The target was a DUF6877 domain-containing protein from Carnobacteriaceae, possibly one domain of a longer chain.

Target sequence: MSYEKEIVKALENVPNDIALPVLMDINMRITGWIAGGGNPNDDYIKQQVRYAKNIGQKYGQQKKPLTAGKQSQ

Starting antibody Fv: VH: QVQLVQSGAEVKKPGSSVKVSCKASGGSLDILAIGWVRQAPGQGLEWMGVIYFTDGQADYPQRFQGRVTITADESTATAYMELRSLRSDDTAVYYCARDPDLPGSEYTLAYWGQGTLVTVSS VL: DIQMTQSPSSLSASVGDRVTITCRASDMVIIFLNWYQHKPGEAPKLLIYSASNLHTGVPSRFSGSGSGTDFTLTINNLQPEDFATYYCQQDFELPLSFGGGTKVEIK

Backbone model:
Amino acid sequence: MSYEKEIVKALENVPNDIALPVLMDINMRITGWIAGGGNPNDDYIKQQVRYAKNIGQKYGQQKKPLTAGKQSQ
Amino acid sequence: QVQLVQSGAEVKKPGSSVKVSCKASGGSLDILAIGWVRQAPGQGLEWMGVIYFTDGQADYPQRFQGRVTITADESTATAYMELRSLRSDDTAVYYCARDPDLPGSEYTLAYWGQGTLVTVSS
Amino acid sequence: DIQMTQSPSSLSASVGDRVTITCRASDMVIIFLNWYQHKPGEAPKLLIYSASNLHTGVPSRFSGSGSGTDFTLTINNLQPEDFATYYCQQDFELPLSFGGGTKVEIK
């Protein structure tokens, strides 16, 4: 799975008002890394994927709500 | 309100080890990371490493690789920093600090503990 | 590794002055630059994150600017409580690194 797909998947259940700033931050970091001669397979890119996963764990809506029928993962 | 409370001051002999604890409380969600920073007398701030609460991994600057171990107990929101083979130039105030509640960077040191003085002398 | 260079290392100023402190990175950090205030006997305090964003509770007389490798912290209308040492810190890549500090002293 590409790092872009891993990042999107990690944030899929995060509210947009958190997910969008996080995606912009990650995009700036990755774009800057690549522009500076970095490689998409570098540990730096793996760090961004890990950050996205950590945000997903902290802010994700995967807990079941008390009211059944809401979409959460 | 976010608070980080560190263990008390320590006096150590060269060659020994020290382990400083840092307990976080407050805030609405789980901690992403706790970083460790020290300041020796008359010196600036020096980053010692970080522990990520979500996966338990740590990162250290090469200067401390092999001498420092940073760990976390997510269930008690507590991080630990152990520095081994102490030397007199390890005398410093040691701080822990955590990420903000807001997204943007797990490395932003938004909330700081009160500091722990470690004195290394013979 | 990215080294951060602050200028000046110290400065003297009066209450009411406008002071500027500069920070230069040895390599590109984009906007990933933070500023901290540190007073003796107290923990450091985050002032600015991501070059220009004020942290919660920080007075608006503090501002940050810059991108790439060159950054500035500005304190307008310097107050007695602002006499402290200020540090920049990059968080673009590991290892994280601080500048050497700028001590702001009363004139």

The site was helical. One stretch presented Asp25, Met28, Arg29 and Trp33, and another ran from Tyr44 through Arg50, Tyr51 and Asn54 to Lys58 and Tyr59. Numbering is sequential along each chain; binder residues are marked VH or VL, and unmarked residues are the target's. Every structure and effect described here was computed, and none was measured. Each trial modified the reference, the best design up to that point.

## Trial 1

VH Tyr107 to Leu with VL Phe92 to Arg made predicted affinity fall sharply. In CDR-L3, VL Phe92 had rested against Arg29, Trp33 and Tyr44, while VH Tyr107 only grazed Gln47 and Arg50. The variant could not be placed reliably. Exchanging a ring for a positive charge beside Arg29 was a plausible cause.

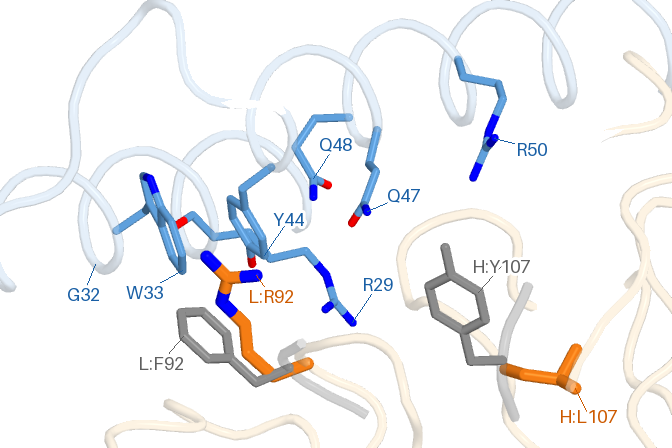
VL Phe92 to Arg and VH Tyr107 to Leu, overlaid on the earlier pose near Arg29, Trp33, Tyr44 and Arg50, with old side chains gray, new ones orange and target residues blue. In every panel, a dashed line is a polar contact in that particular model; some don't hold up in repeat predictions, and the text doesn't count them.

## Trial 2

With VH Glu106 to Trp and VL Phe32 to Asp, computed binding went down. In CDR-H3, the tryptophan kept the contact with Tyr51 but lost the hydrogen bond to Asn54. In CDR-L1, the aspartate formed a salt bridge with Arg29, but gave up the ring's contact with Met28 and sat near Asp25, where repulsion may have offset the gain.

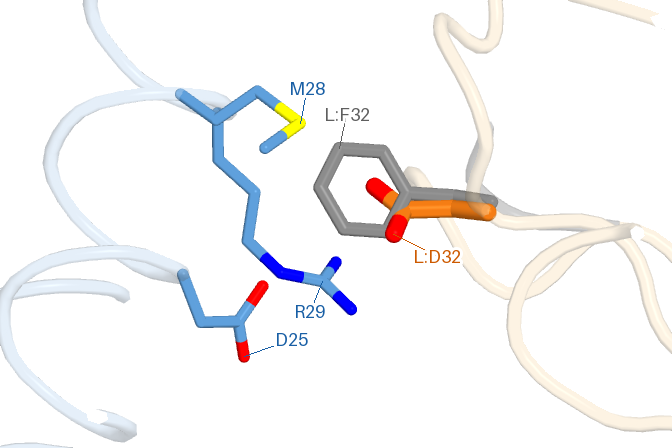
VL Phe32 to Asp beside Asp25, Met28 and Arg29.

## Trial 3

VH Tyr52 to Leu and VH Pro100 to Tyr gave a much poorer predicted binder. In CDR-H2, VH Tyr52 had lain against Arg50 and hydrogen-bonded to it, a bond leucine's side chain cannot make. VH Pro100 had no persistent target contact, though it may have shaped its loop. No dependable pose emerged.

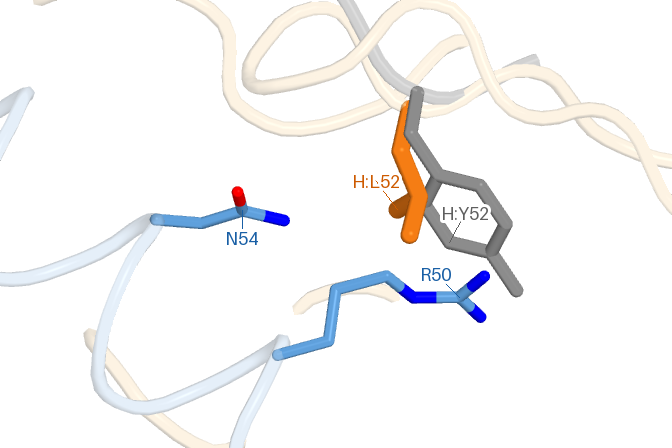
VH Tyr52 to Leu, overlaid on the earlier pose near Arg50 and Asn54.

## Trial 4

Pairing VH Tyr52 to Leu with VL Ile31 to Asn sent computed binding far down. VL Ile31 had touched Met28, and the variant's placement was uncertain. The loss of the tyrosine at Arg50, shared with trial 3, was the likelier explanation.

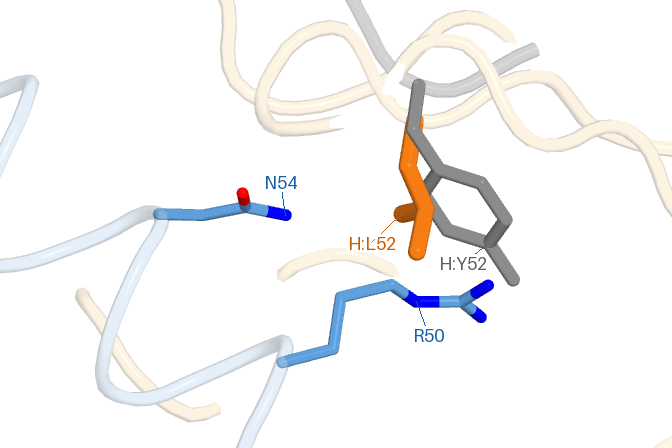
VH Tyr52 to Leu on the earlier pose, with Arg50 and Asn54.

## Trial 5

After VL Ile30 to Tyr and VL Phe92 to Gln, the design was expected to be a much weaker binder. VL Ile30 had leaned on Met28. The new arrangement was unresolved, but polar glutamine seemed a poor substitute for a ring against Trp33 and Tyr44.

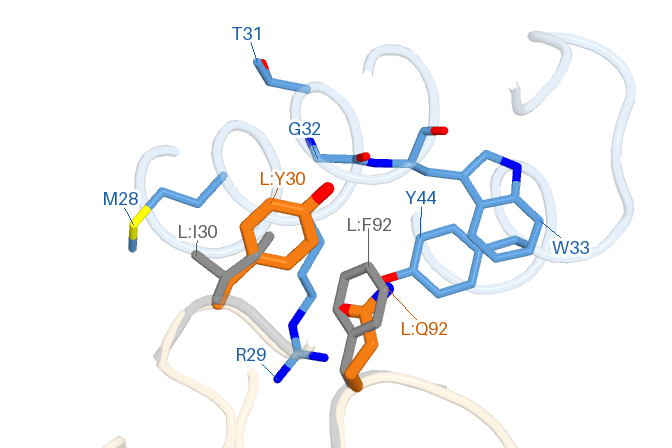
VL Phe92 to Gln and VL Ile30 to Tyr, overlaid on the earlier pose near Met28, Arg29, Trp33 and Tyr44.

## Trial 6

VL Phe92 to Asn plus VL Leu94 to Arg caused a steep fall in predicted affinity. VL Leu94 had only brushed Gln47. With no trustworthy pose, either the lost aromatic surface or the added positive charge near Arg50 could have been responsible.

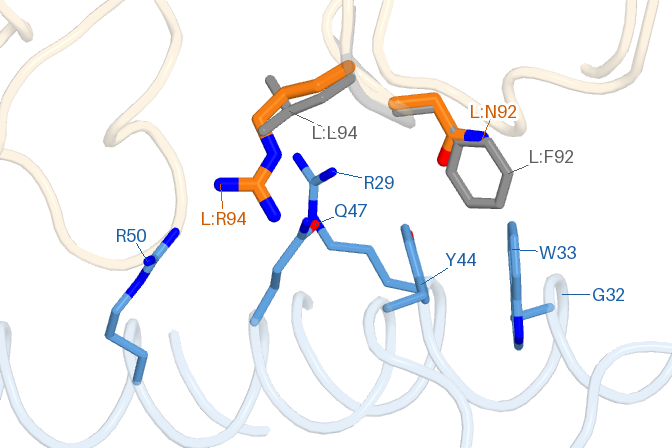
VL Phe92 to Asn and VL Leu94 to Arg, overlaid on the earlier pose near Trp33, Tyr44, Gln47 and Arg50.

## Trial 7

VH Leu29 to Glu and VL Phe92 to Ile produced a far poorer predicted binder. The first put a charge where CDR-H1 had met Tyr59. The second stayed hydrophobic, but a branched side chain may not have replaced a flat ring. The binding geometry remained undetermined.

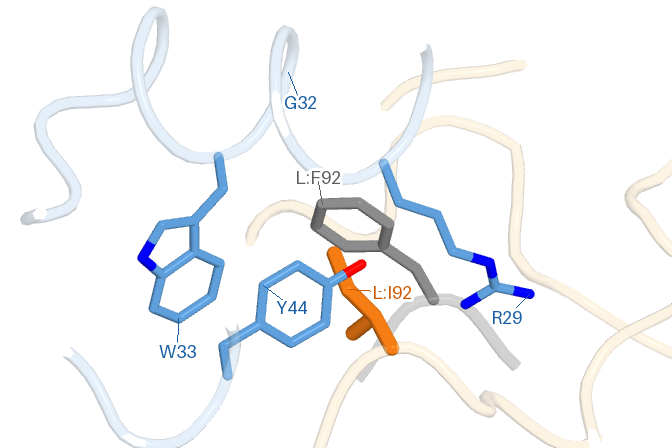
VL Phe92 to Ile with Arg29, Gly32, Trp33 and Tyr44.

## Trial 8

On changing VH Tyr52 to Glu and VH Leu102 to Asn, computed binding went down heavily. VH Leu102 had no lasting target contact. Glutamate could in principle pair with Arg50, yet no reliable complex formed, suggesting that opposite charge did not make up for the tyrosine ring.

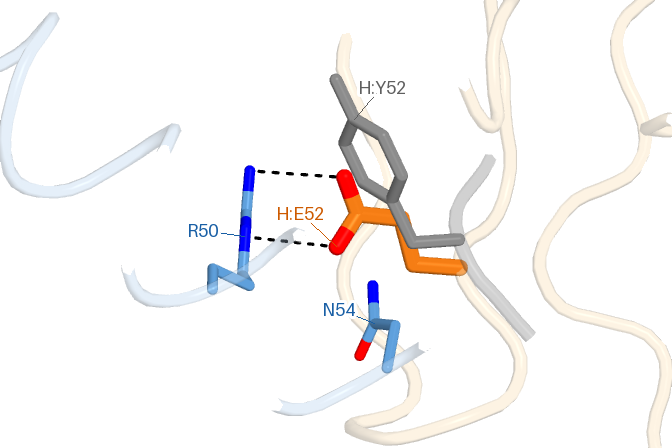
VH Tyr52 to Glu near Arg50 and Asn54.

## Trial 9

VH Leu32 to Asp with VL Phe32 to Thr was expected to be a far weaker binder. The leucine had nestled against Asn54, Ile55 and Lys58, and the phenylalanine against Asp25, Met28 and Arg29. Removing nonpolar surface from both chains probably explained the lack of a settled pose.

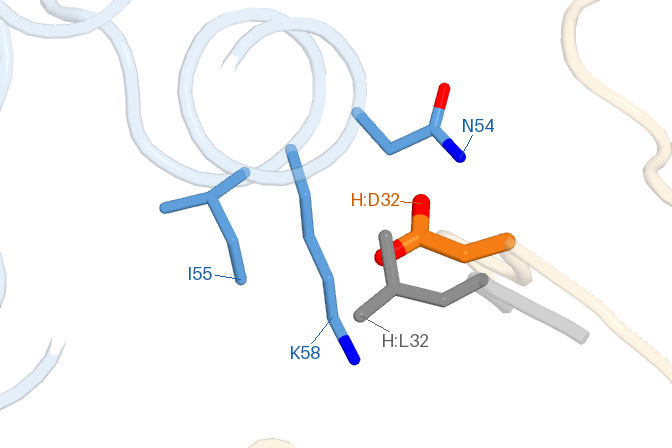
VH Leu32 to Asp, overlaid on the earlier pose near Asn54, Ile55 and Lys58.

## Trial 10

With VH Glu106 to Arg and VL Glu93 to Phe, predicted affinity rose. The arginine no longer bonded to Asn54 but kept contact with Tyr51, formed a salt bridge with Asp25 and hydrogen-bonded to Gln48. It also lay against Arg29, despite their like charges. VL Phe93 touched Trp33 as well as Tyr44, extending the aromatic cluster. Elsewhere, VH Tyr52 and VH Asp55 gained contact with Asn54. Either substitution could have helped, and both were carried forward in the new reference.

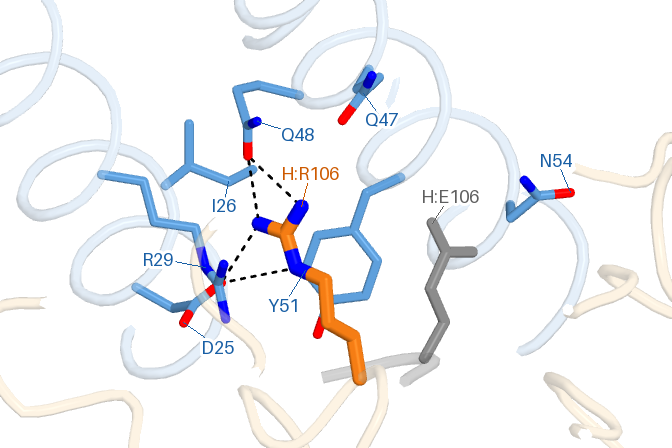
VH Glu106 to Arg among Asp25, Arg29, Gln48, Tyr51 and Asn54.

## Trial 11

VH Leu32 to Ser and VH Tyr52 to Arg drove computed binding far below the reference. The leucine had touched Lys58, and the tyrosine Arg50, Tyr51 and Asn54. Placement became unreliable, perhaps because serine offered little surface and arginine faced the positive Arg50.

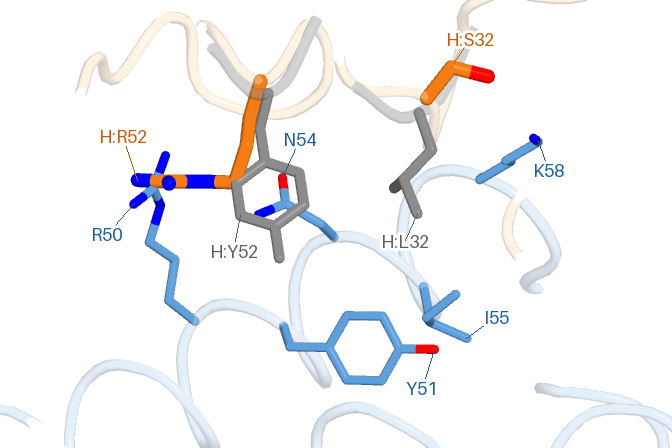
VH Tyr52 to Arg and VH Leu32 to Ser, overlaid on the earlier pose near Arg50, Tyr51, Asn54 and Lys58.

## Trial 12

For VL Phe32 to Glu with VL Phe92 to Tyr, predicted affinity fell greatly. The tyrosine preserved the packing and backbone hydrogen bonds with Arg29 and Tyr44. The glutamate still touched Met28 and Arg29 and added a salt bridge to the latter, but approached Asp25. That repulsion echoed trial 2, although the contacts did not account for so large a loss.

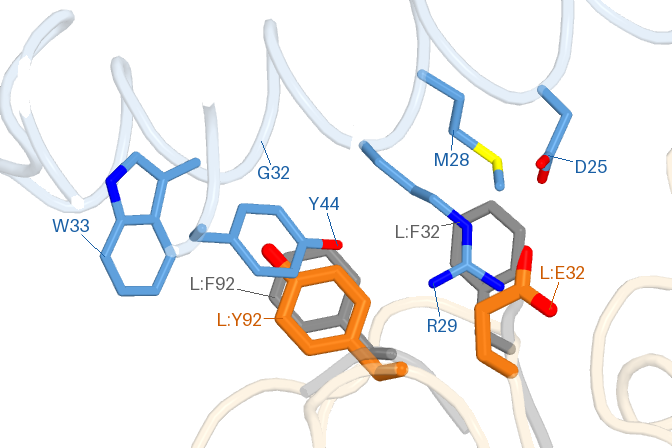
VL Phe92 to Tyr and VL Phe32 to Glu with Asp25, Met28, Arg29 and Tyr44.

## Trial 13

VH Asp55 to Gly alongside VL Phe92 to Leu yielded a much poorer predicted binder. The aspartate had made a salt bridge with Arg50 and hydrogen-bonded to Asn54. Glycine has no side chain to offer, and leucine removed the ring beside Arg29 and Tyr44. Either might explain the uncertain pose.

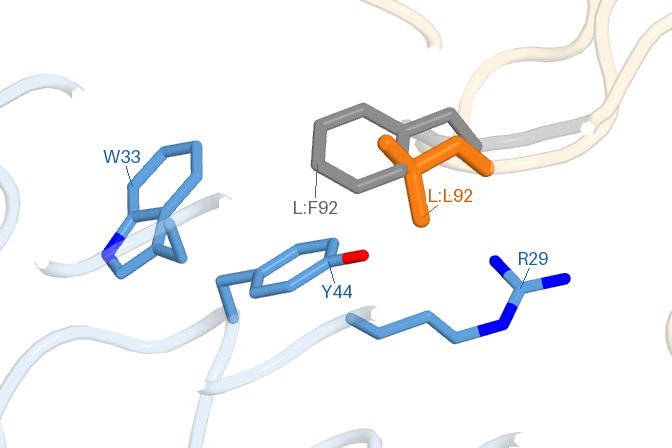
VL Phe92 to Leu, overlaid on the earlier pose near Arg29, Trp33 and Tyr44.

## Trial 14

Following VH Thr54 to Asn and VH Asp55 to Ser, computed binding went down sharply. The threonine had hydrogen-bonded to Asn54 and, through a backbone bond, to Gln57. Both replacements were polar, yet no credible pose resulted. As in trial 13, the charge facing Arg50 was gone, which may have mattered.

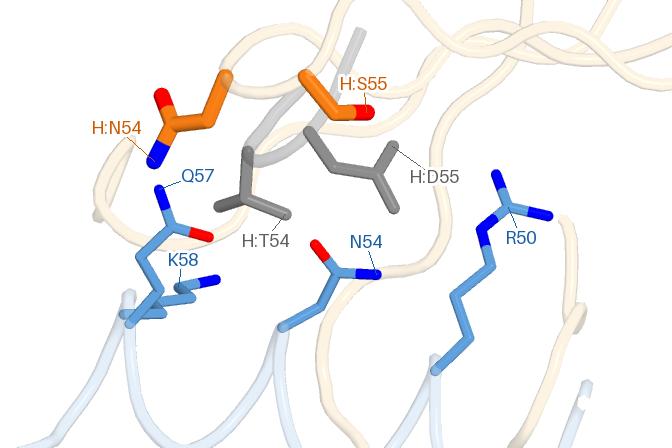
VH Thr54 to Asn and VH Asp55 to Ser, overlaid on the earlier pose near Arg50, Asn54 and Gln57.

## Trial 15

VH Thr54 to Phe with VL Ile31 to Ser gave a better predicted binder. The ring gave up the threonine's hydrogen bonds but spread across Asn54, Gln57 and Lys58, while the serine barely reached Met28. VH Glu74, in the framework, gained a salt bridge with Lys58, VH Asp30 moved its backbone hydrogen bond from Lys58 to Tyr59, and VL Ile30 met Gly32. VH Tyr52 and VH Asp55 lost their packing against Asn54. Broader coverage by the ring was a plausible, though unisolated, cause. Both substitutions were kept.

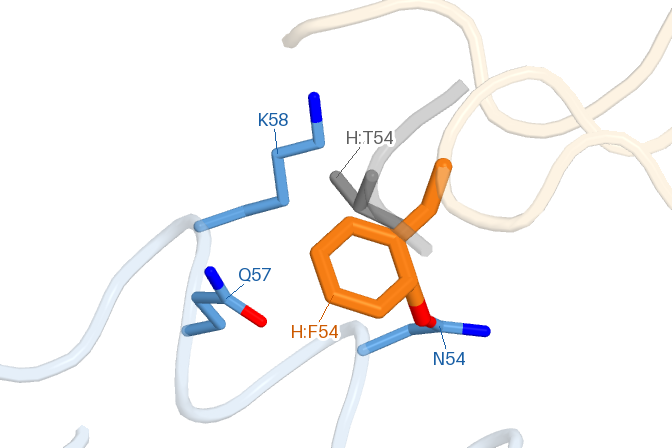
VH Thr54 to Phe against Asn54, Gln57 and Lys58.

## The final design

The best design came from trial 15 and carried VH Phe54, VH Arg106, VL Ser31 and VL Phe93. It was expected to be a far stronger binder than the start, and its interface was modelled with confidence.

Final sequence: VH: QVQLVQSGAEVKKPGSSVKVSCKASGGSLDILAIGWVRQAPGQGLEWMGVIYFFDGQADYPQRFQGRVTITADESTATAYMELRSLRSDDTAVYYCARDPDLPGSRYTLAYWGQGTLVTVSS VL: DIQMTQSPSSLSASVGDRVTITCRASDMVISFLNWYQHKPGEAPKLLIYSASNLHTGVPSRFSGSGSGTDFTLTINNLQPEDFATYYCQQDFFLPLSFGGGTKVEIK

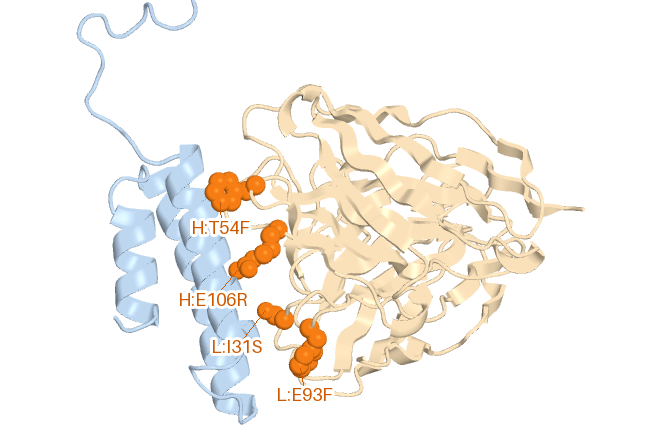
The final complex, with the target pale blue, the binder pale orange and side chains that differ from the start as orange spheres.

Because substitutions always came in pairs, individual preferences remained inferences. The predictions favored aromatic rings at VL 92 and 93 against Trp33 and Tyr44, at VL 32 over Met28 and Arg29, and at VH 54 along Asn54, Gln57 and Lys58. They favored matched charges too: VH Arg106 with Asp25, VH Asp55 with Arg50, VL Asp91 with Arg29 and VH Glu74 with Lys58. Leucines at VH 29 and 32 covered Tyr59 and Ile55, and VH Tyr52 seemed worth keeping despite having no steady contact in the final model.

The predictions disfavored replacing VL Phe92 or VH Tyr52, making either leucine polar, and removing the charge at VH 55. They also argued against an acid at VL 32, where a salt bridge to Arg29 came with an approach to Asp25.